# Tuning a minibinder against a guanylyltransferase surface

The binder covers a surface made of two helices and neighbouring loops, where hydrophobic side chains lie among polar and charged ones. This surface belongs to the target, a probable molybdenum cofactor guanylyltransferase from Prolixibacteraceae.

Target sequence: MQLTGIILAGGKSSRMGKDKALLELKEQTLLQRAIHFCQSFCDEILISSNSLEHEVEGIQIVSDEISDCGPIGGIYSCLKKSKNDWNFVISVDAPFVEMDFVSFLVAQKDSFDAVVPVHKNGREPLIALYHKKLLPVIETRLITGDYKMQFLLQKVHTNYIDAKGWIKKYPRLFFNINYPEDLKTEKEN

Starting minibinder, 65 residues: MSAREFKEAFARDALDLLPEMQKNPKVSPKEIKAFRSFVKAFLDFLEELVEREERRDGDRDRDRR

Here is the predicted structure of the unmutated complex.
Amino acid sequence: MQLTGIILAGGKSSRMGKDKALLELKEQTLLQRAIHFCQSFCDEILISSNSLEHEVEGIQIVSDEISDCGPIGGIYSCLKKSKNDWNFVISVDAPFVEMDFVSFLVAQKDSFDAVVPVHKNGREPLIALYHKKLLPVIETRLITGDYKMQFLLQKVHTNYIDAKGWIKKYPRLFFNINYPEDLKTEKEN
Amino acid sequence: MSAREFKEAFARDALDLLPEMQKNPKVSPKEIKAFRSFVKAFLDFLEELVEREERRDGDRDRDRR
């Protein structure tokens, strides 16, 4: 697809005391897992990170141009570098996203600026599609200090997609790895 | 250049200055906050100009009704 995968690998992992991107699940780091996932359907991959430890040969690492902005800062820096209009954002924390779900999101692009899953526990702005035309709005929000993804998405033409049926099909679709013990239940015997 | 294009260019230029200000040890956090407050106020003013320009264009389209 003409789609760039933006992998959010950077961030402070104070809750775990370890770099989440380098934690392993089924003999791959979470970062490697996200890369392999995106390689199956993206023609470009960008790693959003401020750490040289996340470098992978042949894949561009993009650091934040504006510091301490949360995920909107990494998304911004990657959208500027992206060769494609449409971008799939995924966090390394979400290793159970499925390709048929991403294909469903892609089918919902239409003339929207973003495609974002929603379910009973909230919205998933870090497992979502973003169009490069968002750059002017993001720039305005960054300079005024308005970093919340929720408020950005309220200001643009966002397609909020009901993901309830998808969670029935894939109960762990949006499960985040937050603690080392989360990895124990997801490992094969 | 439309008012919207000017507003967007101004925001981009202001954002390009921010990292340089943050890296400069002689620029205090208070001064950065003041700069962002000025930019926000000016962007709000520009949004008023954008809305007036786009309303005026819409009124021209409706004048034939």
């Amino acid at each position: 697809m003409q789609l760039t995968g933006i992998i959010l690998a950077g961030g402070k992992s104070s809750r775990m005391g370890k770099d989440k991107a380098l934690l392993e699940l089924k003999e791959q780091t979470l970062l490697q897992r996200a890369i392999h996932f995106c390689q199956s359907f993206c023609d470009e991959i960008l790693i959003s990170s401020n750490s040289l430890e996340h470098e992978v040969e042949g894949i561009q690492i993009v650091s934040d141009e504006i510091s301490d902005c949360g995920p909107i800062g990494g998304i911004y820096s990657c959208l500027k570098k992206s060769k494609n209009d449409w971008n799939f954002v995924i966090s390394v924390d979400a290793p159970f996203v499925e390709m048929d779900f991403v294909s469903f999101l892609v089918a919902q692009k239409d003339s929207f600026d973003a495609v974002v899953p929603v379910h009973k526990n909230g919205r998933e702005p870090l497992i979502a599609l973003y169009h490069k035309k968002l750059l002017p709005v993001i720039e305005t929000r960054l300079i005024t200090g308005d970093y919340k993804m929720q408020f950005l998405l309220q200001k643009v033409h966002t397609n909020y997609i009901d993901a309830k049926g998808w969670i029935k099909k894939y109960p762990r679709l949006f499960f985040n790895i937050n603690y080392p013990e989360d990895l124990k239940t997801e490992k094969e015997n | 250049m439309s008012a919207r294009e000017f507003k967007e260019a101004f925001a981009r230029d202001a954002l390009d200055l921010l990292p340089e200000m943050q890296k400069n040890p002689k620029v205090s956090p208070k001064e950065i906050k003041a700069f962002r407050s000025f930019v926000k106020a000016f962007l709000d003013f520009l949004e008023e100009l954008v809305e007036r320009e786009e309303r005026r264009d819409g009124d021209r389209d409706r004048d034939r009704r």

The target's helices contribute Y76, K80, P136, E139, T140, L142, I143 and T144, and its loops contribute E65, I66, S67, G145 and Y147. All mutations are in the binder, and every residue named here with a number of 65 or higher is the target's.

Nothing is measured in a lab: all structures and effects are computed predictions. Each mutant is built on and compared with the template, meaning the best design so far.

## L15V+Q22E

Q: What does L15V+Q22E, in the binder's first helix, do to the starting design?

A: The predicted effect is about neutral, and the template stays. The shorter valine loses target L142 but still meets I66, Y76, E139 and I143. Position 22 only grazes S67 either way, while binder D16 gains a salt bridge to K80. A smaller hydrophobic residue at 15 seems tolerable in this setting.

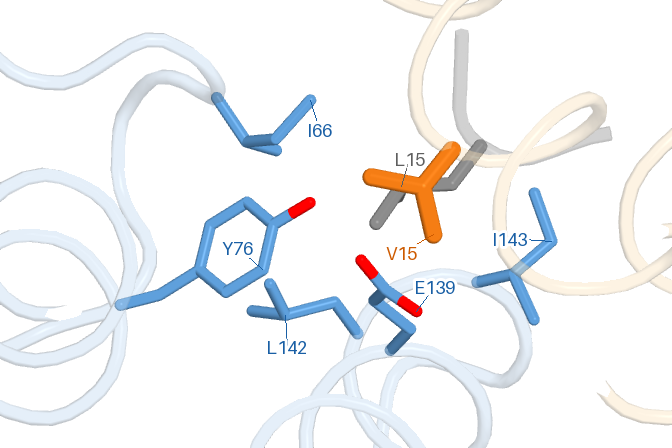
L15V, with the old side chain gray, the new one orange, and target I66, Y76, E139, L142 and I143 blue. These views use one predicted model apiece and draw its polar contacts as dashes; a bond that most other predictions lack is treated as absent in the text.

## A11T+L15E+L18Q+L43F

Q: How does A11T+L15E+L18Q+L43F fare?

A: It is a far poorer predicted binder, with no reliable placement on the target. In the template, A11 rests on target T140, L15 and L18 both cover I143, and L43 is peripheral. Glutamate at 15 would put a charge among hydrophobic residues and beside acidic E139, a plausible cost, though the other mutations may share the blame.

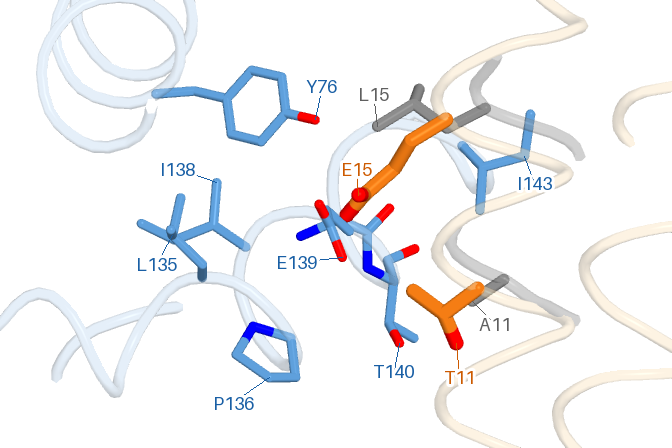
L15E and A11T overlaid on the template's pose, near target Y76, E139, T140 and I143.

## A11V+R36E+K40Y

Q: What follows from A11V+R36E+K40Y, which replaces two basic residues in the second helix?

A: The predicted effect is strongly negative, and no trustworthy complex emerges. Binder R36 originally hydrogen-bonds to target Y147 and the backbone of L142 and I143, while K40 lies against T144 and A11 against T140. Glutamate cannot donate hydrogen bonds to backbone carbonyls as arginine can, which may explain part of the loss.

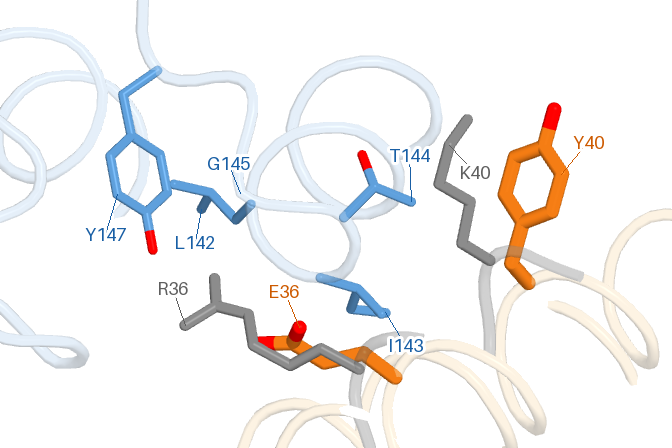
R36E and K40Y with target L142, I143, T144 and Y147.

## E8H+A11E+A14K+R36Y

Q: Where does E8H+A11E+A14K+R36Y stand against the template?

A: It comes out far behind in the prediction, its binding position unresolved. The template sets E8 on target P136, A11 on T140 and A14 on I143. Long charged side chains may not fit where those alanines sit, and tyrosine is unlikely to reproduce the hydrogen bonds of R36.

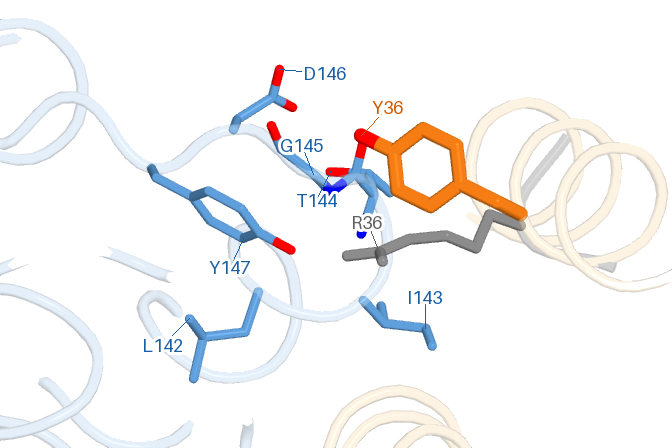
R36Y overlaid on the template's pose, beside target L142, I143 and Y147.

## L18A+L43K

Q: L18A+L43K replaces a leucine in each helix. What is the effect?

A: The mutant is predicted to bind much worse and finds no settled pose. Before the change, L18 presses on target I143, and L43 skims T140, I143 and T144. Shortening one and charging the other probably strips hydrophobic cover from I143, but their shares cannot be separated.

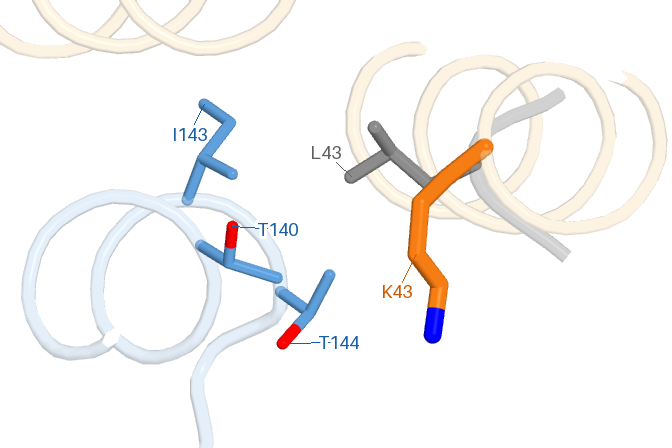
L43K overlaid on the template's pose, with target T140, I143 and T144.

## E8D+P19I

Q: How does the first helix respond to E8D+P19I?

A: The predicted effect is positive, and both mutations enter the template. The partners are unchanged, with position 8 on target P136 and position 19 on I66, so the contacts alone do not explain the gain. Isoleucine may suit I66 better, and it restores a backbone NH that could steady the helix. Aspartate may also contribute.

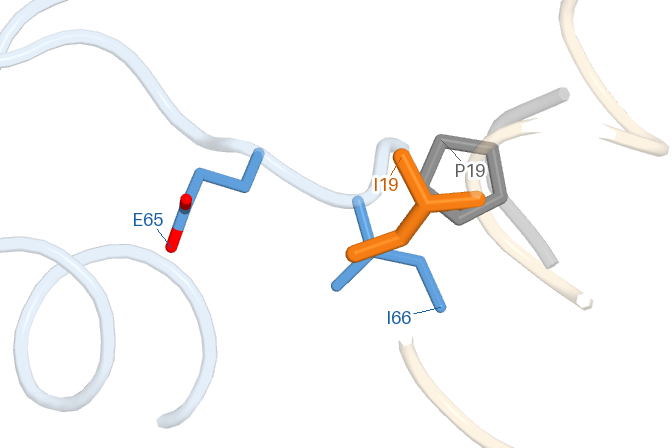
P19I next to target E65 and I66.

## Q22S+F35D+R36D

Q: What happens with Q22S+F35D+R36D, which puts adjacent aspartates in the second helix?

A: This is a much poorer predicted binder, lacking a dependable pose. Q22 and F35 have only glancing contacts in the template, with target I66 and I143 respectively. The likelier cost is at 36, where a short acid cannot replace arginine's bonds to the L142 and I143 backbone, although charge at 35 could hurt too.

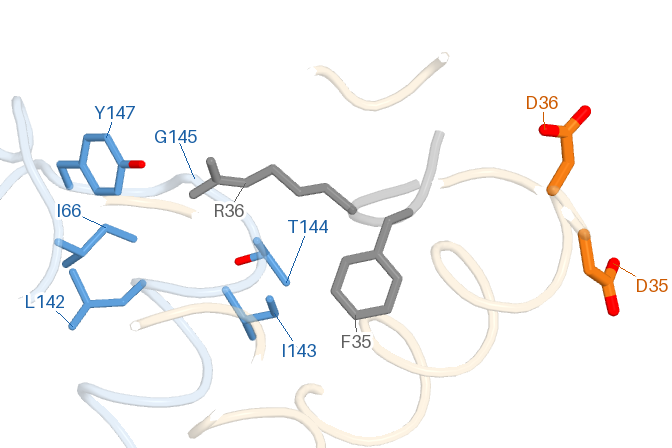
R36D and F35D overlaid on the template's pose, near target I66, L142, I143 and Y147.

## Q22R+V39A+D59T

Q: Which way does Q22R+V39A+D59T move the prediction?

A: It comes out ahead and becomes the template. Where Q22 only brushes target I66, R22 lies against it and hydrogen-bonds to the side chain and backbone of S67. Arginine's reach plausibly helps, though it is not tested alone. The smaller A39 draws back from I143, and position 59 has no lasting target contact. Packing also shifts: L43 settles on T140 and I143, while A11 loosens from T140, and A14 and L18 from I143.

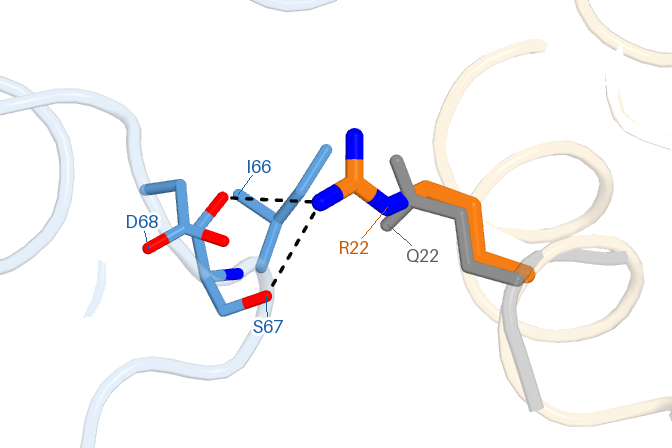
Q22R with target I66, S67 and D68.

## L15F+R36M

Q: What comes of L15F+R36M, with its two nonpolar replacements?

A: The mutant is predicted to bind far worse. F15 keeps leucine's partners, target Y76, E139, L142 and I143, and adds I66. M36 loses the hydrogen bonds to Y147 and the target backbone, and merely skirts L142 through G145. Those lost bonds are the likeliest cause, though the ring at 15 may carry its own cost.

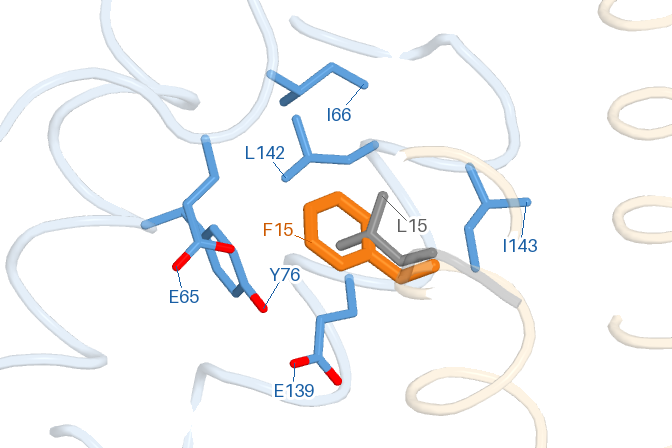
L15F among target I66, Y76, E139, L142 and I143.

## D8M+A11F+R22M+K40I

Q: How does the more hydrophobic face of D8M+A11F+R22M+K40I perform?

A: It falls far behind in the prediction and cannot be placed with confidence. In the template, D8 meets target P136, K40 meets T144, and A11 sits lightly by E139, T140 and I143. Phenylalanine may crowd that spot, and methionine cannot supply R22's hydrogen bonds to S67.

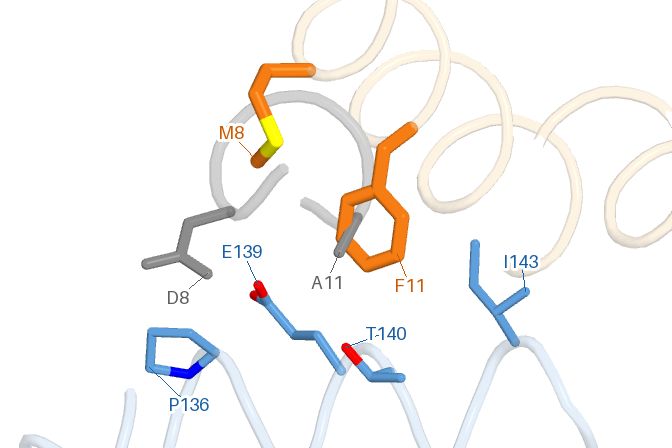
A11F and D8M with target P136, E139, T140 and I143.

## K7Y+R36L+L43Q

Q: What is the result of K7Y+R36L+L43Q?

A: The predicted effect is large and negative, leaving the pose uncertain. K7 is marginal to begin with, just reaching target T140. Leucine at 36 has no side-chain donors, and glutamine at 43 brings a polar group to where leucine covers T140 and I143. Either could undermine the second helix's hold.

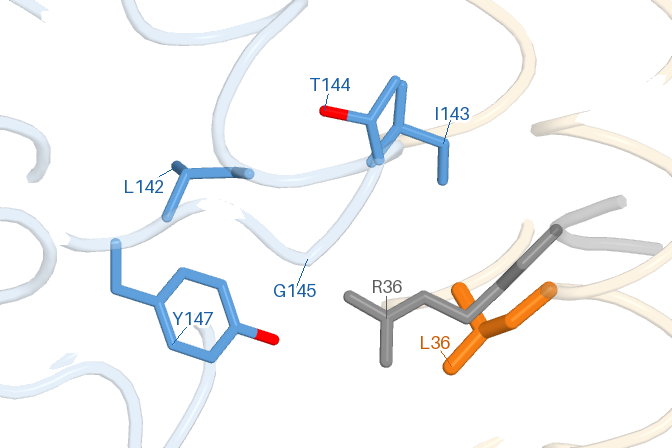
R36L beside target L142, I143, T144 and Y147.

## A39I+L43Y

Q: A39I+L43Y enlarges two side chains a helical turn apart. How does it compare?

A: It is a far poorer predicted binder, without a credible docked arrangement. The template's A39 lightly touches target I143, and L43 fits against T140 and I143. The added bulk may push the helix away. Since earlier templates accommodate valine at 39, that position does not appear to demand alanine.

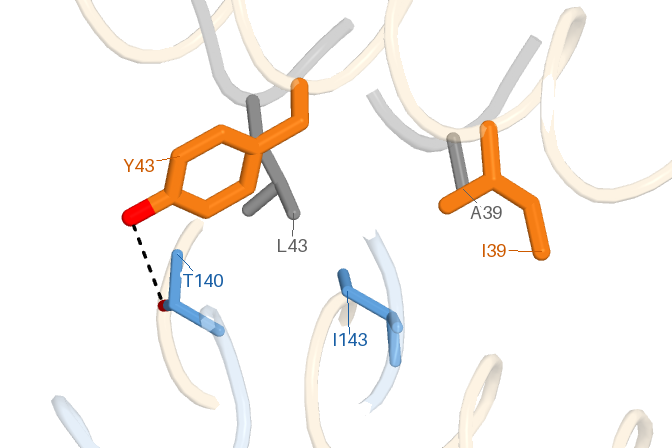
L43Y and A39I with target T140 and I143.

## A11Y+A14T+L15T

Q: What do the hydroxyl-bearing residues of A11Y+A14T+L15T do in the first helix?

A: Their predicted effect is sharply negative, and no clear pose remains. A11 and A14 both graze target I143 in the template, while L15 nestles against Y76, E139, L142 and I143. Tyrosine may be too large at 11, and threonine at 15 offers less nonpolar surface than leucine.

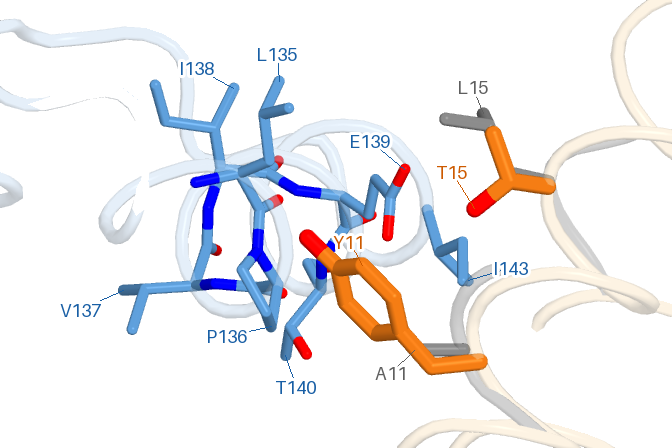
A11Y and L15T overlaid on the template's pose, near target P136, E139, T140 and I143.

## D8E+I19R+R22E

Q: How does the rearrangement of charge in D8E+I19R+R22E turn out?

A: The mutant comes out far behind in the prediction. R19 keeps isoleucine's contact with target E65 and adds a salt bridge, but also approaches the like charge of K80. E22 gives up the S67 hydrogen bonds and close contact with I66. These costs seem to outweigh the bridge and the new packing of A14 on I143 and L15 on I66. Position 8 stays on P136.

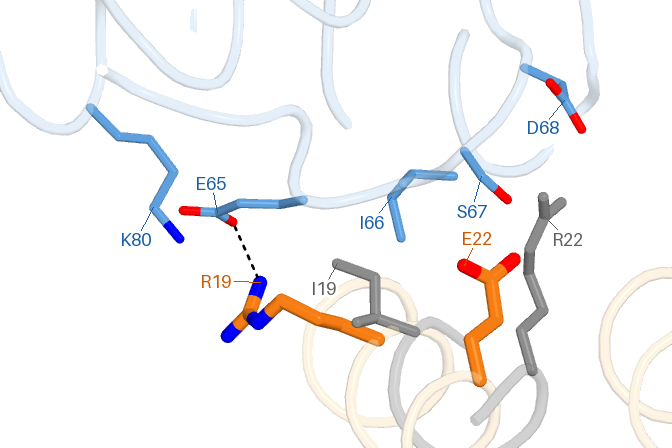
I19R and R22E with target E65, I66, S67 and K80.

## L18F+K30E+F45K+R60S

Q: What does L18F+K30E+F45K+R60S bring?

A: It is a better predicted binder, and all four mutations are carried forward. L18 in this template rests on target I66, whereas the larger F18 spans I66 and I143. A11 regains T140 and A39 closes on I143. Meanwhile, R22 loses I66 and its bond to the S67 backbone, and L43 eases off T140. The bridging ring is an appealing explanation, but positions 30, 45 and 60, which lack steady target contacts, could act through fold or charge.

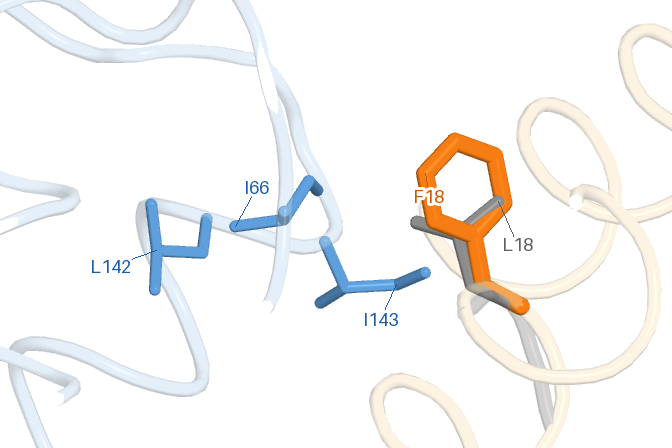
L18F with target I66, L142 and I143.

## D8E+F18T+I19P

Q: D8E+F18T+I19P restores two starting residues and places threonine at 18. What is predicted?

A: The mutant is predicted to bind much worse, with no well-defined complex. Threonine is probably too short to link target I66 and I143 as F18 does, and proline may distort the helix where I19 meets E65 and I66. Glutamate at 8 reaches P136 in other designs, so it is a less likely cause.

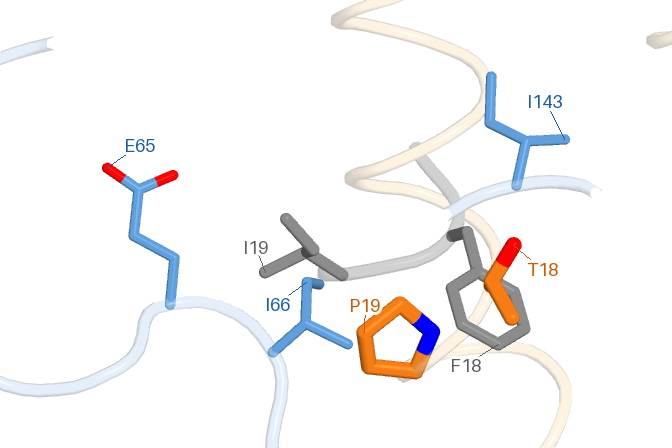
I19P and F18T near target E65, I66 and I143.

## L15V+K40N

Q: How does L15V behave on this template, as part of L15V+K40N?

A: The predicted effect is strongly negative, and the binder's placement becomes unreliable. Both side chains shorten, potentially weakening L15's fit against target Y76, E139, L142 and I143 and K40's against T144. Because L15V+Q22E is about neutral on the starting design, the cause may be K40N, the pairing, or a greater need for leucine in this template.

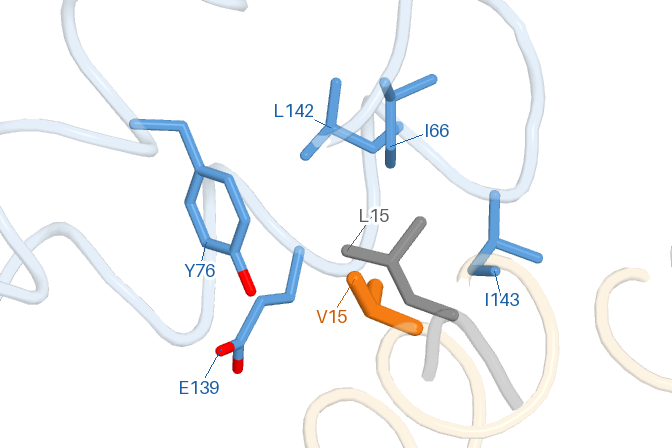
L15V amid target I66, Y76, E139, L142 and I143.

## R12K+D16N+I19W+R22E

Q: Where does R12K+D16N+I19W+R22E land?

A: It lands far behind in the prediction. K12 retains target E139, and N16 loses a faint contact with K80. W19 lies against E65 and hydrogen-bonds to its backbone but leaves I66, while E22 loses the bond to S67. L15 gains I66, yet F18 slips off it and A39 off I143. Both mutants containing R22E fare badly, suggesting that the S67 bond matters, though neither isolates it.

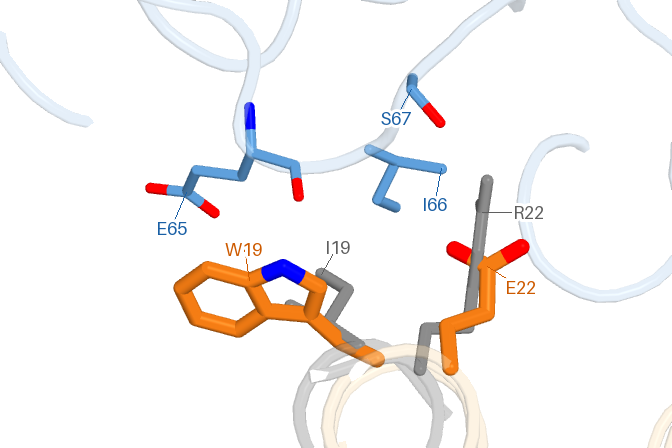
I19W and R22E with target E65, I66 and S67.

## The resulting design

The best design overall carries E8D+P19I, Q22R+V39A+D59T and L18F+K30E+F45K+R60S, and is a far better predicted binder than the start, with a confidently modelled interface.

Final sequence: MSAREFKDAFARDALDLFIEMRKNPKVSPEEIKAFRSFAKAFLDKLEELVEREERRDGTSDRDRR

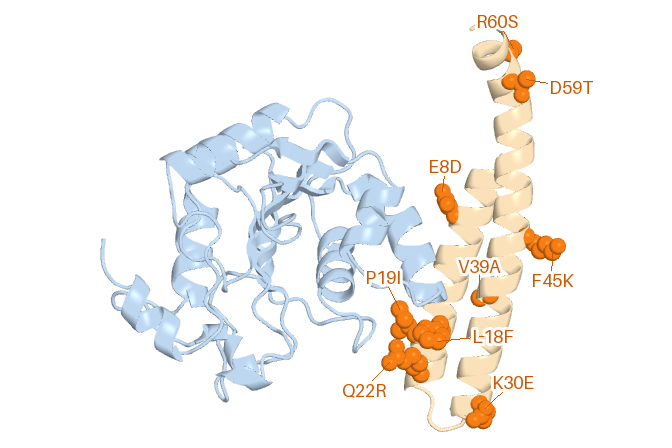
The whole final complex, with the target pale blue, the binder pale orange, and side chains that differ from the start as orange spheres.

## What this target wants

The predictions favor fitted hydrophobic cover over target I143 and I66: leucine at binder position 15, phenylalanine at 18 and isoleucine at 19, supported by small residues at 11, 14 and 39 and leucine at 43. Around this patch they favor arginine at 36 for hydrogen bonds to Y147 and the L142 and I143 backbone, and arginine at 22 to reach S67. Binder D8, R12 and K40 complete the rim against P136, E139 and T144.

They disfavor mutants that replace R36, put polar residues at 15, 18 or 43, enlarge 11 or 14, or trade R22 for an acid. Because the mutations come in groups, each preference is an inference, but added bulk or a new salt bridge does not appear to make up for lost hydrogen bonds.